The target was a bacterial HEPN domain-containing protein, or possibly one domain of it. Its binding site combined a partly hydrophobic helical surface with neighbouring polar loops. All structures and outcomes below were computed, and none rests on a binding measurement.

Target sequence: MNFFDTFQDDLKKQRYKKAAFELHQATERFYSCLLLVLTNYKPNTHNLKLLNSLSILQDERLAEVFPQDSKFQRRRFQLLKRAYVDARYSEHYQITEEELTWLAERVRDLQALTEELCLEKIESFER

Starting nanobody: QVQLQESGGGLVQAGDSLRLSCAASGRTDDLDAMGWFRQAPGKEREFVAASHYKDFYADSVKGRFTISRNNAKNTVYLQMNSLKPEDTAVYYCVALFLRQKEGGGSLEWTRYWGQGTQVTVSS

The predicted pose of the binder on its target:
């Protein structure tokens, strides 16, 4: 069962904090895999802002995954970023199904884009 | 608008050291990260190092290269030790900004590139 299957099950069961943590872990893994393929270096960090910045340095198409156009979008990225700690340990961390659904679409776009970029890199080795 | 100027490239022998500099000028507020990429002839551009709240290195240069940053001068440095012929490339500085668009509340990512500086390592 992949991360999105587990996420959808928890969303259906209204386990919103757990679902947020699962999205964070998926996001971290997609960024880390991308960076490993592109640079041969796997970052040792759980900070999604840092992983986002490093990924955009590699390819500016990554800037589109988490848009910064509105304060709702910026707030939703912050909810995802905070999920690593706060979703497990903070009673003040609250996230809605709408916010989770929006974030899940962002993470699916990240998965698709990182797969595309990894394939481009692998194809450059094979010529 | 931002301008990046690399310097410090040249011809050296294997085992030598070289220090690259890259200065950012113009509107340099909201600087998020700076780093280095390189491109050898006939090859794709590849990541070398980046400086954020901590430093990151491609595996091929880790332990030999050190990135550092002077935020007051908006300058990033790449100290390259134990140079090898395979380090031969044009080295490009890159800077990443997250800044507010004119007249609005939206932010945008903008990536700027330098012109590059040649590093040649002979055996």
């Amino acid at each position: 069962m992949n991360f999105f299957d587990t996420f959808q099950d928890d969303l259906k069961k209204q386990r919103y904090k757990k679902a947020a943590f699962e999205l964070h872990q998926a996001t971290e893994r997609f960024y880390s895999c991308l960076l490993l393929v592109l640079t041969n270096y796997k970052p040792n960090t759980h900070n999604l802002k840092l992983l986002n910045s490093l990924s955009i340095l590699q390819d500016e198409r990554l800037a589109e995954v988490f848009p910064q156009d509105s304060k709702f979008q910026r707030r939703r990225f912050q909810l995802l970023k905070r999920a690593y700690v706060d979703a497990r340990y903070s009673e003040h961390y609250q996230i809605t199904e709408e916010e989770l659904t929006w974030l899940a679409e962002r993470v699916r776009d990240l998965q698709a884009l990182t797969e595309e970029l990894c394939l481009e890199k692998i194809e450059s080795f094979e010529r | 608008q931002v301008q990046l100027q690399e310097s410090g490239g040249g011809l050296v022998q294997a085992g030598d050291s070289l220090r690259l500099s890259c200065a950012a000028s113009g509107r340099t507020d909201d600087l998020d990260a700076m780093g280095w990429f390189r491109q050898a002839p006939g090859k794709e551009r590849e990541f070398v190092a980046a400086s954020h709240y901590k430093d990151f290195y491609a595996d091929s240069v880790k332990g030999r290269f050190t990135i550092s940053r002077n935020n007051a001068k908006n300058t990033v440095y790449l100290q390259m030790n134990s140079l090898k012929p395979e380090d031969t490339a044009v080295y490009y500085c890159v800077a990443l900004f997250l800044r507010q668009k004119e007249g609005g509340g939206s932010l945008e990512w903008t990536r700027y590139w330098g012109q590059g500086t040649q590093v040649t390592v002979s055996s």

In the starting model, nanobody CDR1 met target K49 and S53, CDR2 lay along target T39 to L54, and CDR3 reached across target L57 to R74. Framework residues covered target T39, L57 and Q58. Every substitution was in the nanobody, and each variant was built from and compared with the working design, the best so far.

## Variant 1: S106T/L107I

In CDR3, S106 rested against target D69, while L107 touched target R74 and shared a backbone hydrogen bond with target Q68. With S106T/L107I, computed binding went down sharply. No reliable complex emerged. Both new side chains branch next to the backbone, which may have strained the loop.

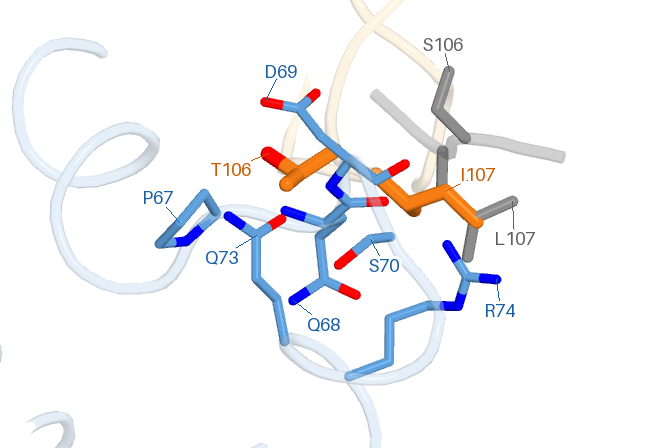
S106T/L107I overlaid on the earlier pose near target Q68, D69 and R74, with old side chains gray, new ones orange and target residues blue. Dashes in these pictures mark polar contacts in a single prediction; the text counts only contacts that most of the models share.

## Variant 2: D32K/Y53N

Nanobody D32 formed a salt bridge with target K49 and a hydrogen bond with target S53; nanobody Y53 hydrogen-bonded to target T45 and touched target N47 and L50. D32K/Y53N was a far poorer predicted binder. Its placement was uncertain, but repulsion between the new lysine and target K49 plausibly contributed.

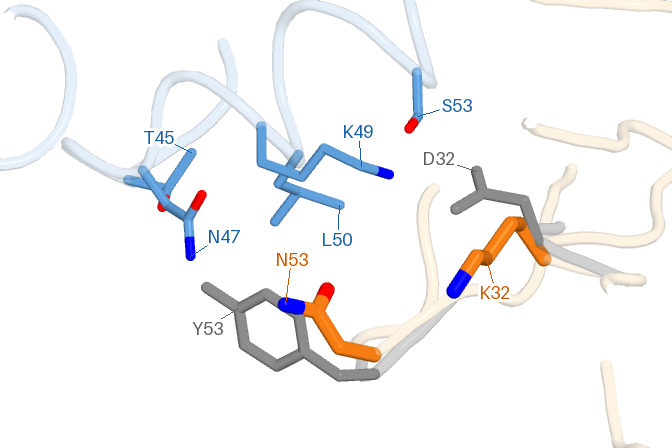
D32K/Y53N overlaid on the earlier pose near target T45, N47, K49, L50 and S53.

## Variant 3: L107Y

L107Y replaced the leucine beside target Q68 and R74. It was predicted to be tolerated, without clear gain, and was not retained. Tyrosine kept both contacts, consistent with a backbone hydrogen bond that requires no particular side-chain group.

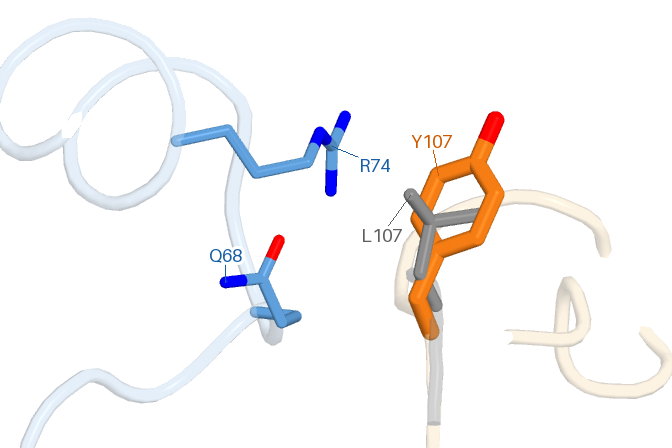
L107Y beside target Q68 and R74.

## Variant 4: H52Y

H52Y enlarged a CDR2 residue that lay against target L50. Predicted affinity decreased greatly. No dependable binding arrangement was found, possibly because tyrosine was too large for the space beside the helix.

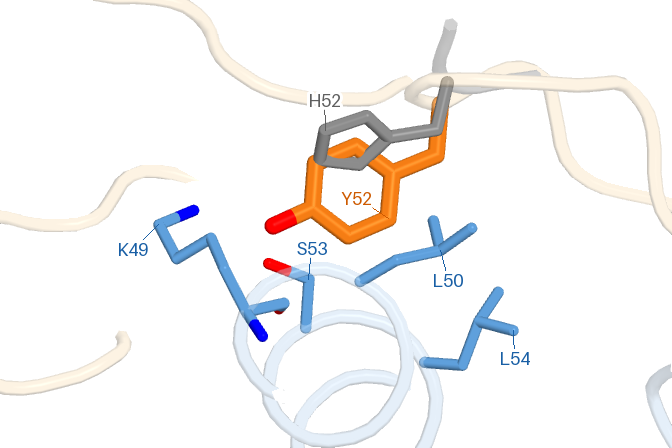
H52Y overlaid on the earlier pose near target K49, L50, S53 and L54.

## Variant 5: Y53E

Y53E removed the tyrosine that contacted target T45, N47 and L50. Computed binding went up, and this became the working design. Glutamate only grazed target N47 and L50. Nanobody H52 gained a hydrogen bond to target S53, while nanobody D59 lost its backbone bond to target T39. These contacts did not clearly explain the gain, although attraction to nearby target K49 may have helped.

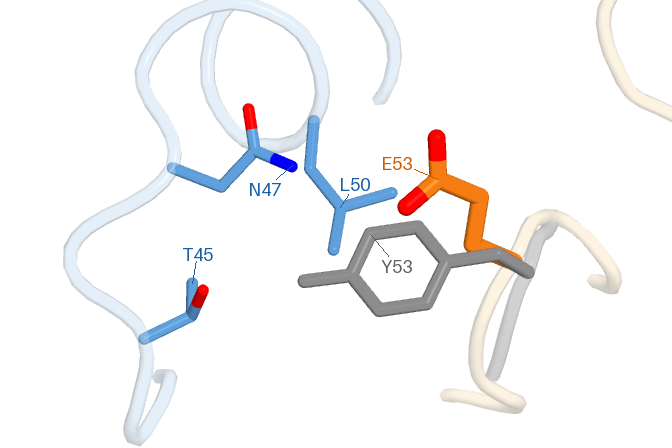
Y53E beside target T45, N47 and L50.

## Variant 6: D32S

D32S removed the CDR1 carboxylate that engaged target K49 and S53. It was predicted to destabilize the complex severely. Serine kept the hydrogen bond but lost the salt bridge, and CDR3 lost backbone bonds to target Q68 and R74. The negative charge therefore appeared to matter.

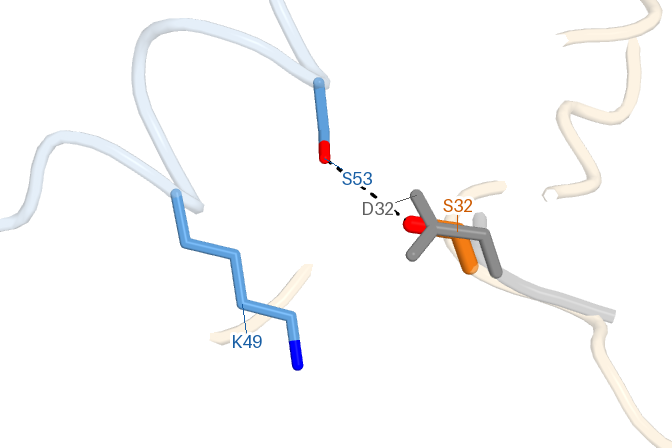
D32S beside target K49 and S53.

## Variant 7: D59S/R111S

Nanobody D59 touched target N40, while nanobody R111 hydrogen-bonded to the backbone of target L57 and formed a salt bridge with target E60. D59S/R111S was predicted to be highly damaging. It yielded no trustworthy pose. Serine probably lacked arginine's reach, although the two substitutions were not separated.

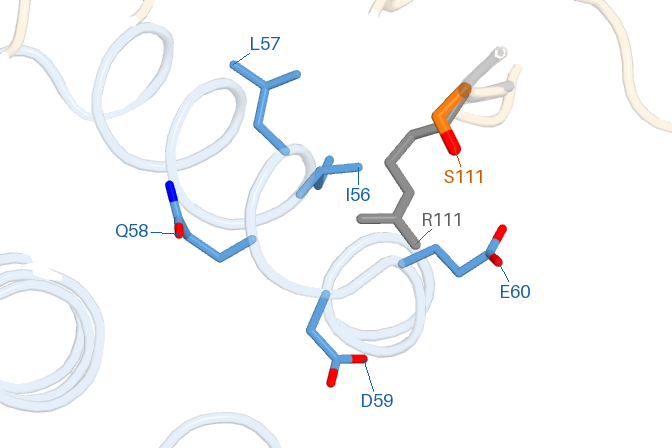
R111S overlaid on the earlier pose near target I56 to E60.

## Variant 8: H52L/L107Y

Nanobody H52 now touched target L50 and hydrogen-bonded to target S53, and nanobody L107 still met target Q68 and R74. H52L/L107Y was a better predicted binder, and both substitutions were carried forward. Leucine nestled against target L50 and S53; tyrosine kept the existing contacts and added packing against target Q68. Since L107Y alone had been neutral earlier, a better hydrophobic fit at position 52 was a likely contributor, though a joint effect remained possible.

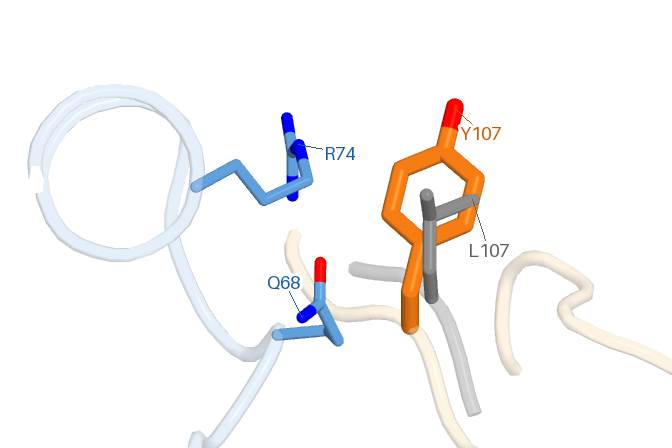
L107Y with target Q68 and R74.

## Variant 9: R111N

In the new working design, R111 hydrogen-bonded to the backbone of target I56, L57 and Q58 and lay against target L57 and E60. R111N sent computed binding steeply down. The nanobody could not be placed reliably. Asparagine was presumably too short to replace arginine's array of hydrogen-bond donors, and it lacked the positive charge.

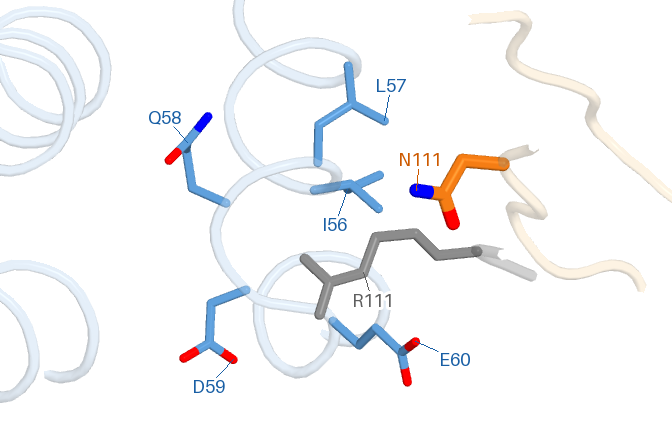
R111N near target I56 to E60.

## Variant 10: Y107N/R111T

Y107N/R111T replaced both the tyrosine against target Q68 and R74 and the arginine bonded to the target backbone. Predicted affinity decreased markedly. Asparagine only brushed the target and lost the backbone bond to target Q68, while threonine retained contact with target E60 alone. Both CDR3 attachment points seemed to have loosened.

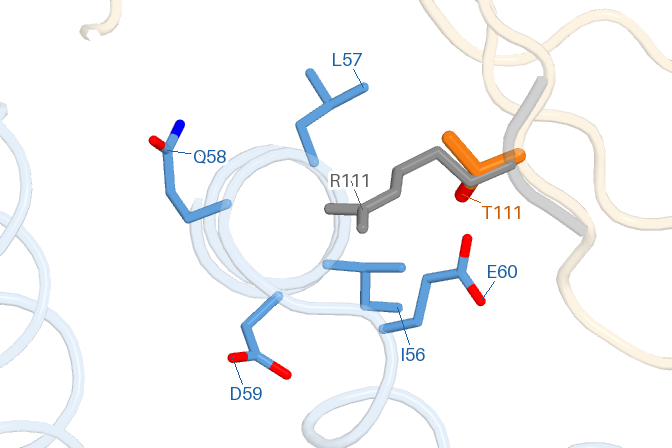
R111T near target I56 to E60.

## Variant 11: S106F/R111Y

S106F/R111Y put aromatic rings in place of the serine touching target D69 and the arginine spanning target I56 to E60. The result was a much poorer predicted binder, with no credible pose. Loss of arginine's hydrogen bonds may have sufficed, leaving the effect of phenylalanine unknown.

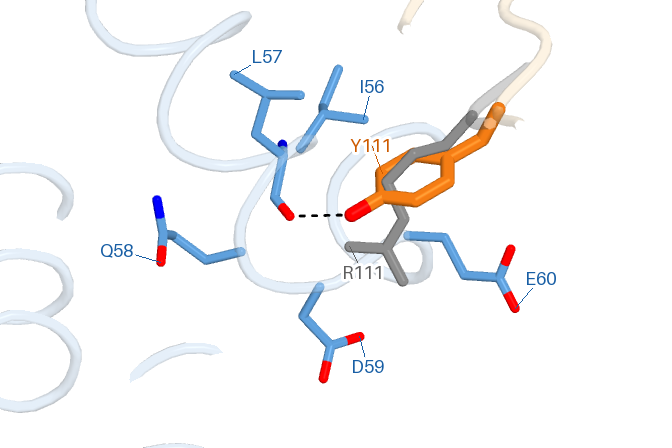
R111Y near target I56 to E60.

## Variant 12: F56L

F56 in CDR2 sat among target Y41, P43, T45, L50 and L54. F56L was predicted to be severely damaging. No well-defined complex formed in the model, suggesting that this patch needed a broad, flat ring as well as hydrophobicity.

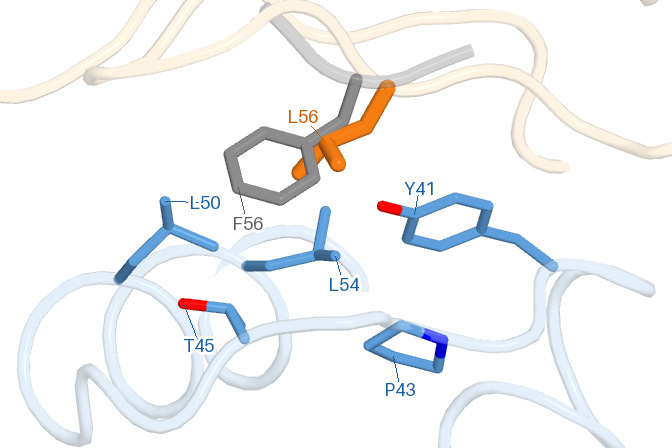
F56L among target Y41, P43, T45, L50 and L54.

## Variant 13: F56N

F56N exchanged the same ring, lodged between target Y41 and L50, for a small amide. Computed binding went down substantially. Asparagine hydrogen-bonded to target Y41 and touched target L54, but no longer reached target P43, T45 or L50. The polar bond apparently could not repay the lost packing.

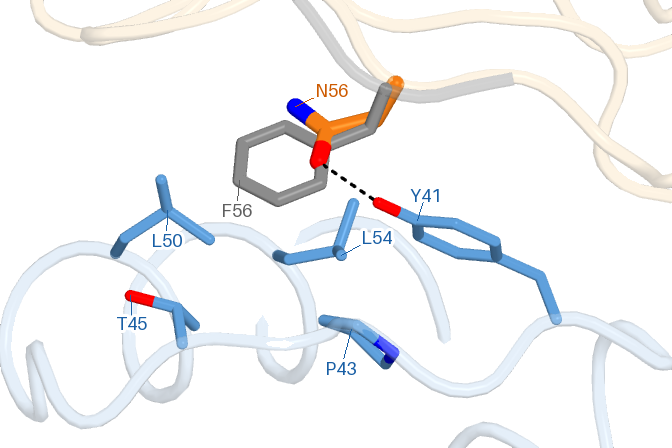
F56N among target Y41, P43, T45, L50 and L54.

## Variant 14: L52R/F56Q

L52R/F56Q replaced the leucine on target L50 and S53 and the phenylalanine on the adjoining patch. The pair was predicted to destabilize the complex strongly. No firm contacts could be assigned, but both polar side chains probably suited this hydrophobic surface poorly.

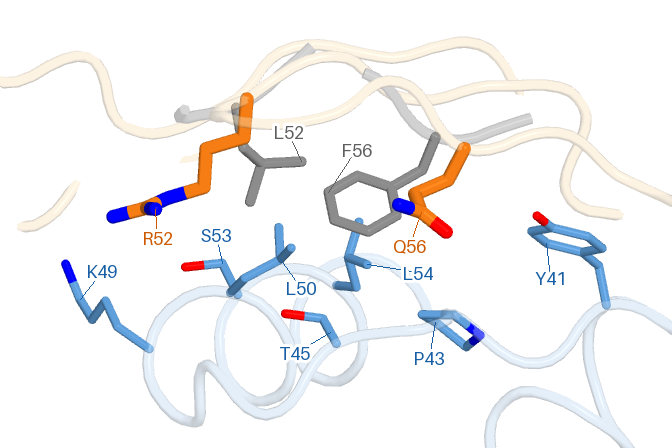
L52R/F56Q near target Y41, P43, L50, S53 and L54.

## Variant 15: L52V

L52V shortened the side chain touching target L50 and S53. Predicted affinity was essentially unchanged, and the working design kept leucine. Valine contacted only target L50, suggesting that a modest aliphatic side chain was sufficient.

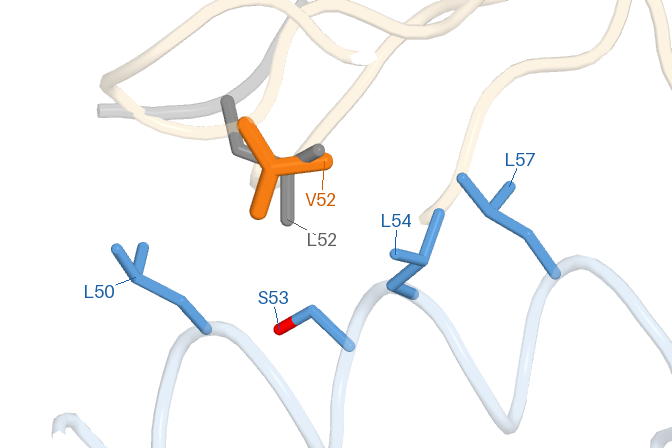
L52V near target L50, S53, L54 and L57.

## Variant 16: A33F/T110K

A33 in CDR1 scarcely reached target L57, and T110 in CDR3 had no persistent target contact. A33F/T110K was a far poorer predicted binder. Phenylalanine pressed against target S53, L54 and L57, while lysine made no lasting contact. The nanobody shifted, its framework contacts rearranged, and its D32 lost the hydrogen bond to target S53. The ring may have acted as a wedge, though it was not tested alone.

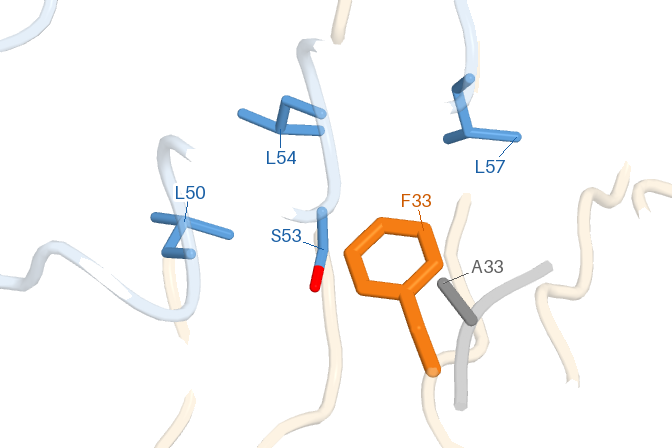
A33F near target L50, S53, L54 and L57.

## Variant 17: A58P/G105D

A58 in CDR2 lightly touched target T39 and Y41, and G105 in CDR3 grazed target D69. A58P/G105D was predicted to be advantageous, and both substitutions were kept. Aspartate formed a salt bridge with target R74, plus hydrogen bonds involving backbone atoms with target K71 and R74. Proline remained peripheral. The new charge pair was the likelier explanation, but stiffening by proline could not be excluded.

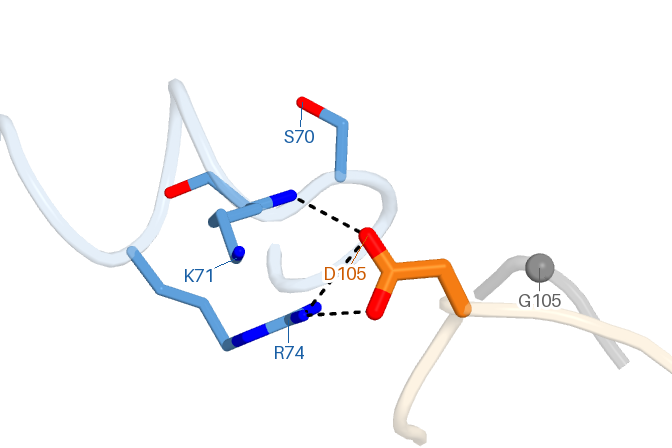
G105D beside target S70, K71 and R74.

## The resulting design

Variant 17 was the best overall, carrying H52L/Y53E/A58P/G105D/L107Y. It was a far better predicted binder than the starting nanobody, and its interface was modelled with confidence.

Final sequence: QVQLQESGGGLVQAGDSLRLSCAASGRTDDLDAMGWFRQAPGKEREFVAASLEKDFYPDSVKGRFTISRNNAKNTVYLQMNSLKPEDTAVYYCVALFLRQKEGGDSYEWTRYWGQGTQVTVSS

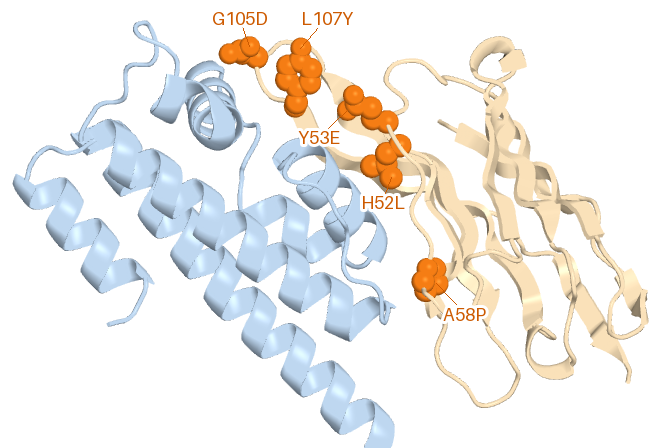
The final complex, with the target pale blue, the nanobody pale orange and the substituted side chains as orange spheres.

## What the target wanted from a binder

The predictions favored keeping three nanobody anchors: an acidic D32 opposite target K49, an aromatic F56 on target Y41, P43 and L54, and a long, hydrogen-bond-donating R111 at the backbone around target L57. Around these, they favored leucine or valine at position 52, glutamate over tyrosine at 53, and leucine or tyrosine at 107, with its backbone bond to target Q68 intact. Aspartate at 105, facing target R74, was favored in combination with proline at 58.

They disfavored removing the charge at 32, shrinking the ring at 56, replacing the arginine at 111 and placing bulky residues at 52. Evidence from paired substitutions also argued, less firmly, against a large ring at 33 and branching next to the backbone at 106 and 107.